# Shaping a helical minibinder against a Rhodococcus restriction endonuclease

A tyrosine, with its broad aromatic ring and polar tip, sits in a loop near the start of the target's chain. The target is a restriction endonuclease from Rhodococcus, or possibly one domain of it, and the site around this tyrosine is made mostly of loops. The binder is a 72-residue helical minibinder.

Target sequence: MEYITTPEAAERNAAARMRELGYADARVTGRGADGGVDVVSDRAVAQVKQESYQTGRPALQRLYGARGEDRSRDLLFFSAAGYSRQAVAYAGTVGIALFTYDVLGRIAAANPVGVWSRS

Starting binder: NEELHKFLEDIEEIAEKLLEEYGDKVSKSFLFEKRNEAVKKVIEAASEGSDKEMKQAVKNFEKNAKSFLERQ

Predicted structure:
Amino acid sequence: MEYITTPEAAERNAAARMRELGYADARVTGRGADGGVDVVSDRAVAQVKQESYQTGRPALQRLYGARGEDRSRDLLFFSAAGYSRQAVAYAGTVGIALFTYDVLGRIAAANPVGVWSRS
Amino acid sequence: NEELHKFLEDIEEIAEKLLEEYGDKVSKSFLFEKRNEAVKKVIEAASEGSDKEMKQAVKNFEKNAKSFLERQ
């Protein structure tokens, strides 16, 4: 079992969870294969943050911009410390699925888009 | 190591309960910083084979986090 104590472990965990969500080809990029995202698949792109403070709106805006021209891809974000109210509001406006994760690699949906992505 | 997994679960459960109990009244970044410190101490104690030190690290986290949050 890999405990999520480094940014690299967090990226691998997010890719594994995305494969379980139905993005079977999800893989870690480390650099922007699709404009600087951490995890990519044909149908989705994701960013991953392992910080002690809440993820704010600017980080979500960067993910939205990093998706690039292919607007058909789903947007997911994984944050260790959760999200500010402004981040949650922005994600709802643009359709980003928000998740939190813990040191054991378990995820929880942090907004309705995230809840729907699990169904 | 099953004991390592159990103590890490304990840390996450404590942090979750404190977030629920104190809600918007607290410095969440402080709580998460203390959680991360506790995780590192538990992993270090596990590498040394000391269940006693793992248990103490969990106790210290809960005590210190509660004390801080109560002063908010």

Every structure here is computed, and every verdict on binding is drawn from those models, with nothing measured. Each round makes one or more swaps in the parent sequence, meaning the best design so far, and is judged against it.

## The two helices

What happens when binder leucine 4, early in the first helix, goes to isoleucine? The swap is predicted to be harmful, and Leu4 stays. Isoleucine branches closer to the backbone, which helices generally tolerate less well. However, neither the starting binder nor this variant can be placed reliably on the target, so contacts offer no explanation.

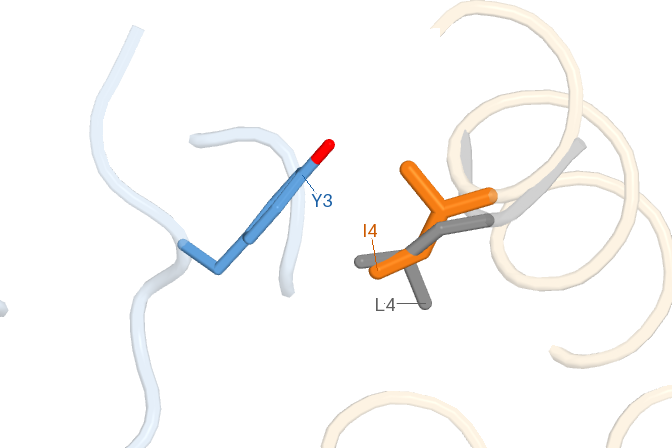
Leucine 4 to isoleucine near target Tyr3, with the old side chain in gray, the new one in orange and the target in blue. The close-ups each come from a single predicted structure, whose polar contacts are dashed; the discussion ignores those that don't recur across predictions.

How does phenylalanine 32 to threonine fare on the binder's second helix? It is a predicted loss and is dropped. A large ring gives way to a small, polar, branched side chain, but with both placements uncertain, no particular contact can be blamed.

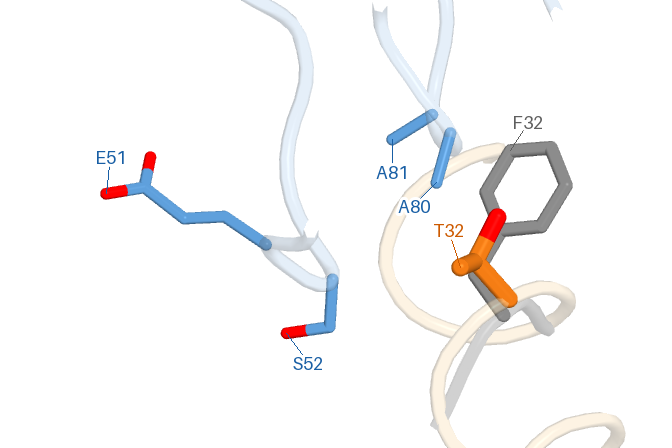
Phenylalanine 32 to threonine, with target Glu51, Ser52, Ala80 and Ala81.

What about lysine 28 to valine, one turn earlier on that helix? This is a predicted gain, and Val28 enters the parent sequence. The binder now takes a defined position on the target, although the valine makes no consistent contact of its own. Removing a long, charged side chain may let the helix settle, but the contacts do not establish this.

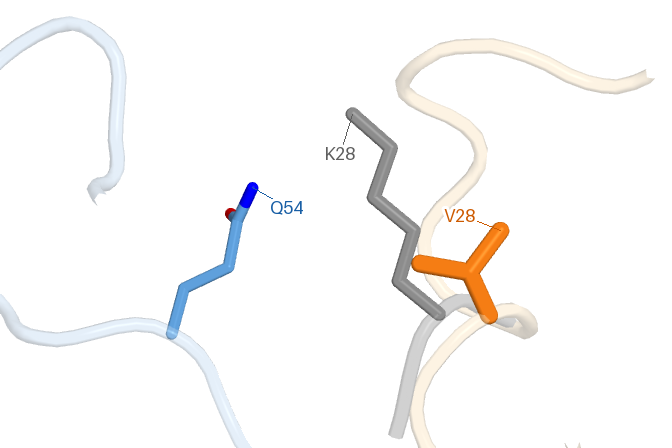
Lysine 28 to valine, with target Gln54.

## Around target Arg106 and Tyr3

Does shortening an acid on the first helix, glutamate 13 to aspartate, make a difference? It is predicted to be harmless but no improvement, so the parent sequence keeps Glu13. The glutamate has no regular partner on the target, whereas the aspartate forms a salt bridge with target Arg106. An exposed charge pair often gains little over leaving both charges in water, which may be the case here.

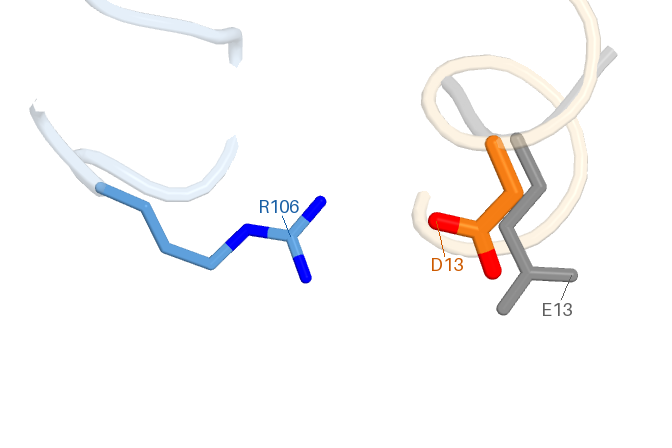
Glutamate 13 to aspartate, with target Arg106.

What comes of isoleucine 43 to methionine, farther along the second helix? The prediction is essentially unchanged, and Ile43 remains. Isoleucine only grazes target Thr5, while the longer, more flexible methionine rests against target Tyr3. The cost of holding that flexible chain still may offset the new contact.

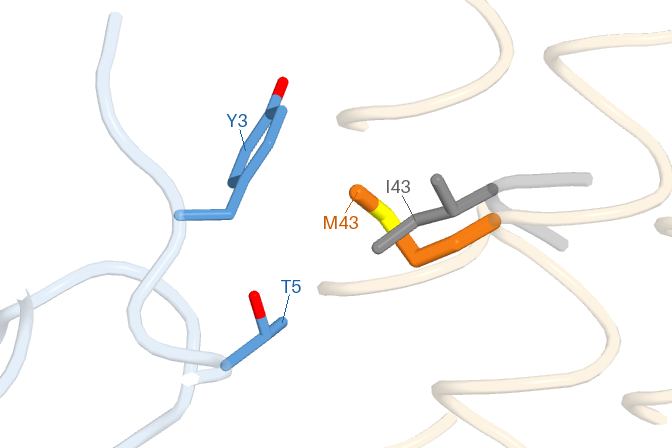
Isoleucine 43 to methionine, with target Tyr3 and Thr5.

Suppose the binder offers a ring of its own, with leucine 4 to tyrosine? The result is a large predicted loss, and the swap is discarded. In the parent sequence, Leu4 lies against target Tyr3, but with tyrosine there the binder has no dependable placement. Since isoleucine also loses, the position seems sensitive to both size and branching.

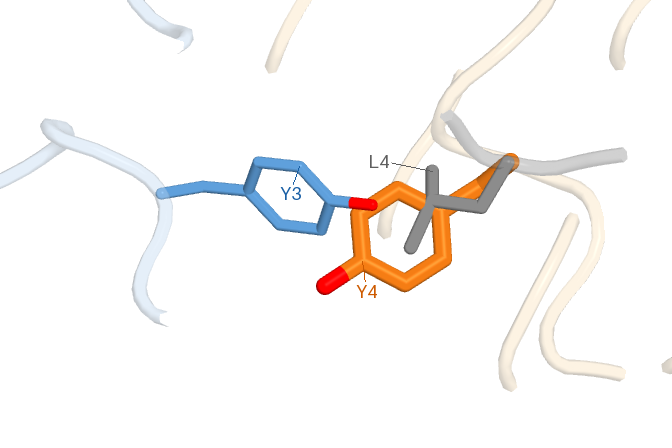
Leucine 4 to tyrosine, laid onto the parent's pose beside target Tyr3.

## Facing target Ser52, Ala81 and Val103

Can leucine stand in for a ring, as in phenylalanine 32 to leucine? This swap is predicted to be harmful, so Phe32 stays. The binder's ring sits against target Ser52 and Ala81, and the leucine variant loses its defined position. A flat face may cover these small loop residues better than a branched chain does, so hydrophobicity alone seems insufficient.

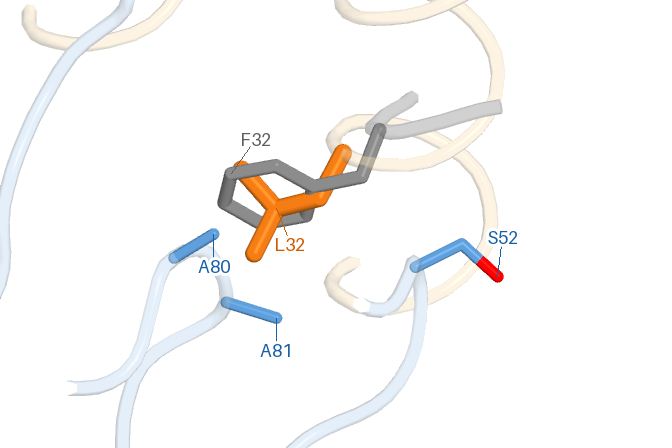
Phenylalanine 32 to leucine, with target Ser52, Ala80 and Ala81.

How does the second helix take valine 39 to methionine? It is predicted to be very harmful, and Val39 is retained. Binder Val39 meets target Val103 in a compact hydrophobic contact, while the methionine variant cannot be placed with confidence. A likely reading is that the longer side chain has too little room and holds the helix away.

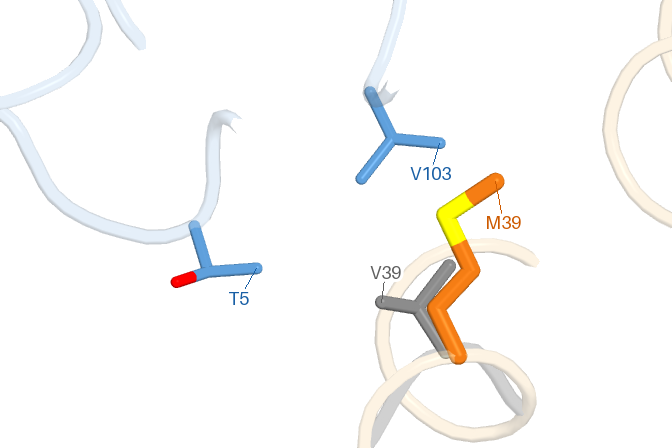
Valine 39 to methionine, laid onto the parent's pose with target Thr5 and Val103.

What if one round combines asparagine 1 to arginine, glutamate 12 to aspartate, phenylalanine 32 to tryptophan and glutamate 33 to arginine? Together they give a large predicted loss, and none is kept. In the parent sequence, binder Asn1 brushes target Tyr3, binder Glu33 brushes target Ser52, and Phe32 covers target Ser52 and Ala81. Binder Glu12 lies against target Asp102 and Val103 and hydrogen bonds to the Val103 backbone, despite sharing the charge of Asp102.

The variant has no reliable placement. Aspartate may be too short for that hydrogen bond, tryptophan may be too bulky, or the arginines may interfere, and this round cannot separate the possibilities.

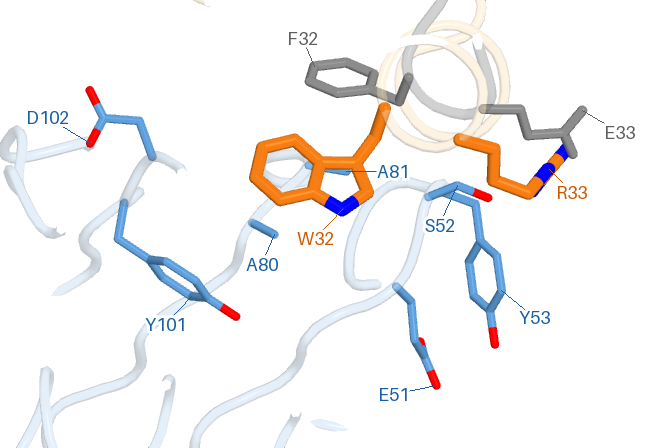
Phenylalanine 32 to tryptophan and glutamate 33 to arginine, laid onto the parent's pose among target residues including Ser52, Tyr53, Ala81 and Asp102.

And what of leucine 8 to asparagine, glutamate 9 to aspartate, asparagine 36 to glutamine and isoleucine 43 to threonine? This set is predicted to be very harmful and is left behind. Beforehand, binder Leu8 rests on target Tyr3 and binder Glu9 on target Leu104, while Asn36 and Ile43 only skim target Ser52 and Thr5, respectively. Afterward, the binder's position is uncertain. Putting a polar amide in place of a leucine beside an aromatic ring is a plausible cause, though no swap is tested alone.

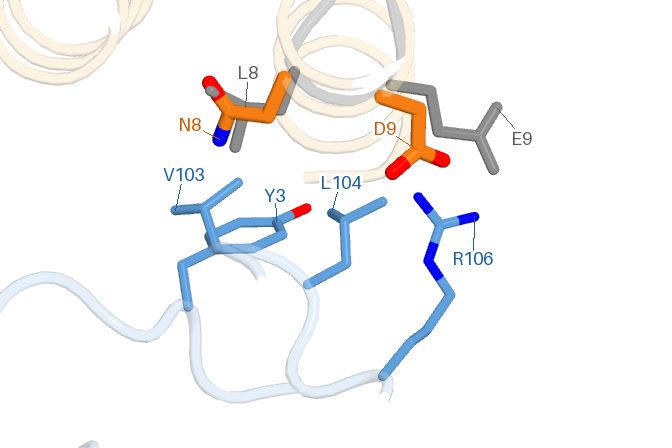
Leucine 8 to asparagine and glutamate 9 to aspartate, laid onto the parent's pose with target Tyr3, Val103, Leu104 and Arg106.

## Along the target's Ser52 loop

What does a small amide do in place of the ring, with phenylalanine 32 to asparagine? It is predicted to be harmless, about level with the parent sequence, which keeps Phe32. Asparagine preserves the contacts with target Ser52 and Ala81 and adds a hydrogen bond to the Ser52 backbone. Elsewhere, binder Leu8 gains contact with target Leu104, and binder Val28 with target Gln54.

These additions may make up for the missing ring. Threonine's earlier loss, though in a different parent sequence, suggests that a polar residue here also needs suitable reach and shape.

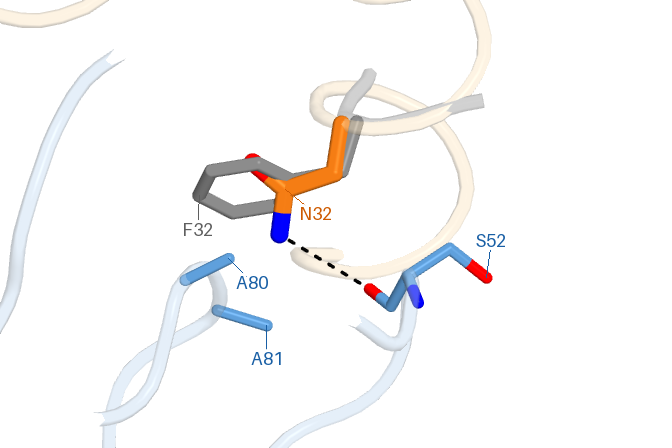
Phenylalanine 32 to asparagine, with target Ser52, Ala80 and Ala81.

Next door, what follows from glutamate 33 to isoleucine? A predicted loss follows, and Glu33 stays. The glutamate makes only glancing contact with target Ser52, yet the isoleucine variant has no settled position. So light a contact hardly explains the result, although a position at the rim of an interface may prefer a side chain that is at ease in water.

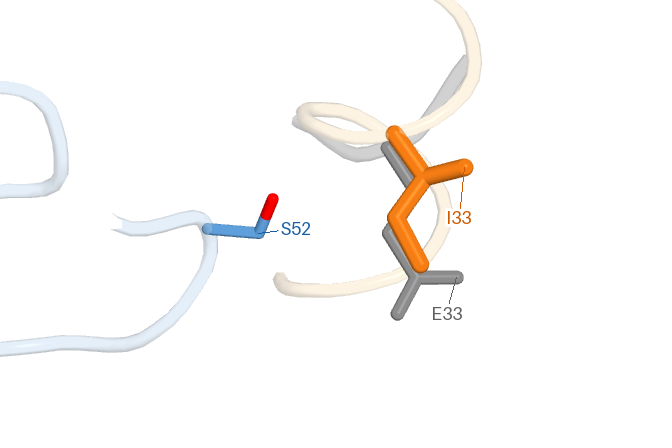
Glutamate 33 to isoleucine, with target Ser52.

How does the binder respond to asparagine 1 to aspartate, aspartate 10 to lysine, serine 29 to glutamate and phenylalanine 30 to tyrosine, all at once? The round brings a large predicted gain, and all four join the parent sequence. Where binder Ser29 just reaches target Ser52, the longer Glu29 lies along both Ser52 and Tyr53. Binder position 1 still grazes target Tyr3, and positions 10 and 30 have no lasting target contact before or after.

On the first helix, Leu8 picks up target Leu104, and Glu9 forms a salt bridge with target Arg106. The longer reach of Glu29 is an appealing explanation, but the other swaps could steady or shift the helices, so the credit belongs to the group.

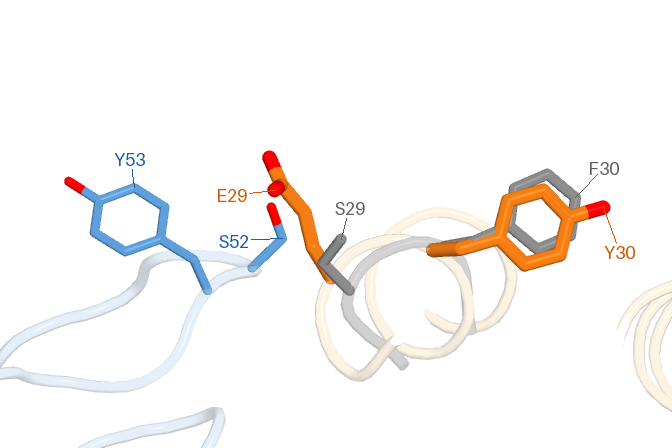
Serine 29 to glutamate and phenylalanine 30 to tyrosine, with target Ser52 and Tyr53.

## Between target Ser52 and Asp102

Where does the design go with lysine 6 to glutamate, aspartate 24 to serine, phenylalanine 32 to lysine and arginine 35 to leucine? The combination is predicted to be very harmful and is set aside. Binder positions 6, in the first helix, and 24, in a loop, have no regular target partner in either form. Lys32 holds on to target Ser52 but gives up Ala81, and Leu35 lacks the faint contacts of Arg35 with target Tyr101, Asp102 and Val103. Binder His5 also parts from target Met1.

A charged chain may be a poor cover for the nonpolar Ala81, though the loss cannot be assigned to one swap.

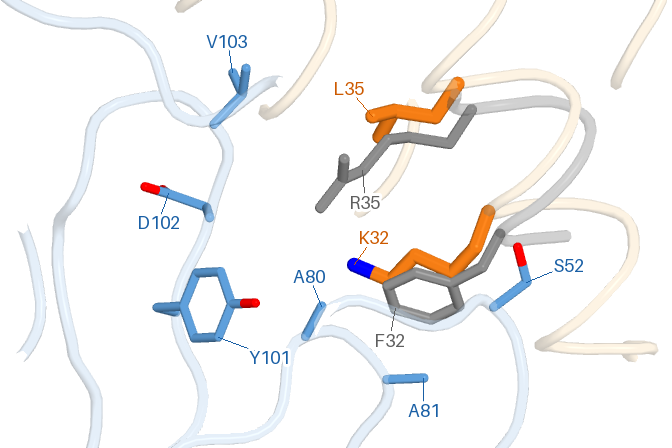
Phenylalanine 32 to lysine and arginine 35 to leucine, with target Ser52, Ala80, Ala81, Tyr101, Asp102 and Val103.

Does the length of the acid matter in glutamate 33 to aspartate? The swap is predicted to be neutral, so Glu33 is retained. Aspartate turns a light touch on target Ser52 into a hydrogen bond, without a clear benefit. Set beside the isoleucine result, this suggests that acidic or polar character matters more here than the particular bond.

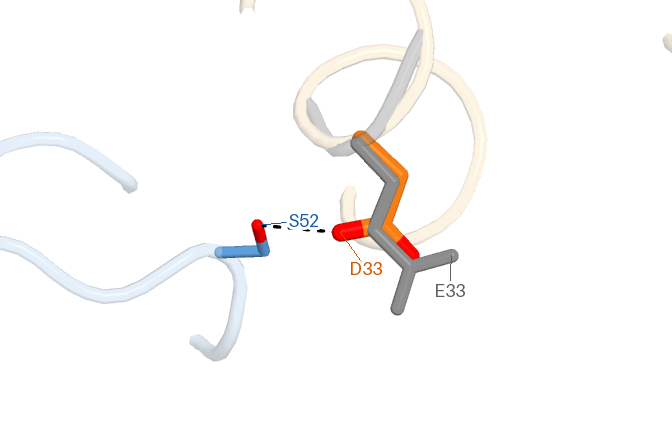
Glutamate 33 to aspartate, with target Ser52.

What about trading one positive residue for another on the second helix, arginine 35 to lysine? It is predicted to be helpful, and Lys35 is carried forward. Arginine skims target Tyr101, Asp102 and Val103, whereas lysine makes no persistent contact, so no new interaction accounts for the gain. A slimmer side chain may ease crowding while keeping a positive charge near the acidic Asp102. Leucine also sheds those contacts, but its companion swaps prevent a clean comparison.

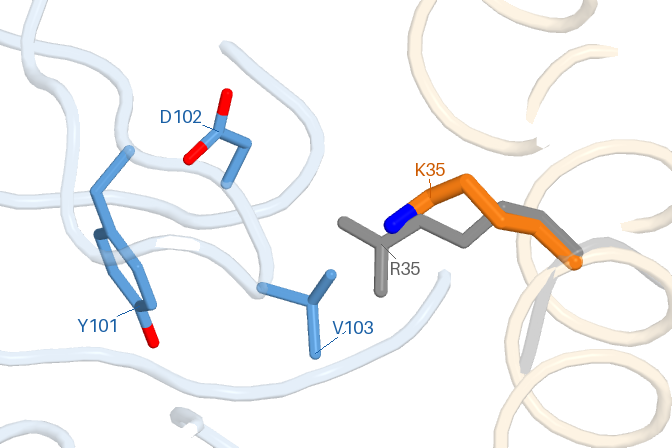
Arginine 35 to lysine, with target Tyr101, Asp102 and Val103.

## The whole interface

The best design carries asparagine 1 to aspartate, aspartate 10 to lysine, lysine 28 to valine, serine 29 to glutamate, phenylalanine 30 to tyrosine and arginine 35 to lysine. It is a large predicted gain over the start, and its interface is modelled with confidence.

Final binder: DEELHKFLEKIEEIAEKLLEEYGDKVSVEYLFEKKNEAVKKVIEAASEGSDKEMKQAVKNFEKNAKSFLERQ

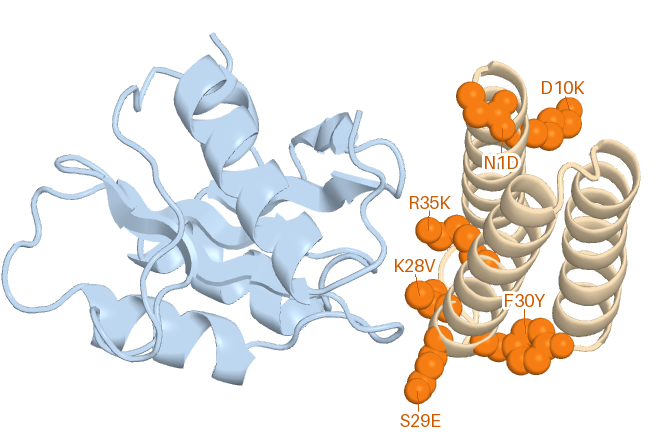
The final complex, with the target in pale blue, the binder in pale orange and the side chains that differ from the start as orange spheres.

On the binder's first helix, the predictions favor leucines at positions 4 and 8 against target Tyr3, with His5 meeting target Met1 and Leu104. Glu9 rests on target Leu104 and pairs with Arg106, while Glu12 reaches the backbone of target Val103. Long acids seem the safer choice at both positions, although each is shortened only alongside other swaps.

On the second helix, the predictions favor a compact Val39 against target Val103, with Val28 beside target Gln54 and Glu29, which arrives as part of a group, along target Ser52 and Tyr53. Position 32 does best when it spans target Ser52 and Ala81, with either a phenylalanine ring or a hydrogen-bonding asparagine. Either acid serves at position 33, and lysine is preferred to arginine at 35.

The models disfavor isoleucine or tyrosine at binder position 4, threonine or leucine at 32, isoleucine at 33 and methionine at 39. They give no clear reward for an added salt bridge at 13 or an added hydrogen bond at 33. Above all, they favor side chains sized to fit closely against the target's Tyr3, Val103 and Ser52 loop.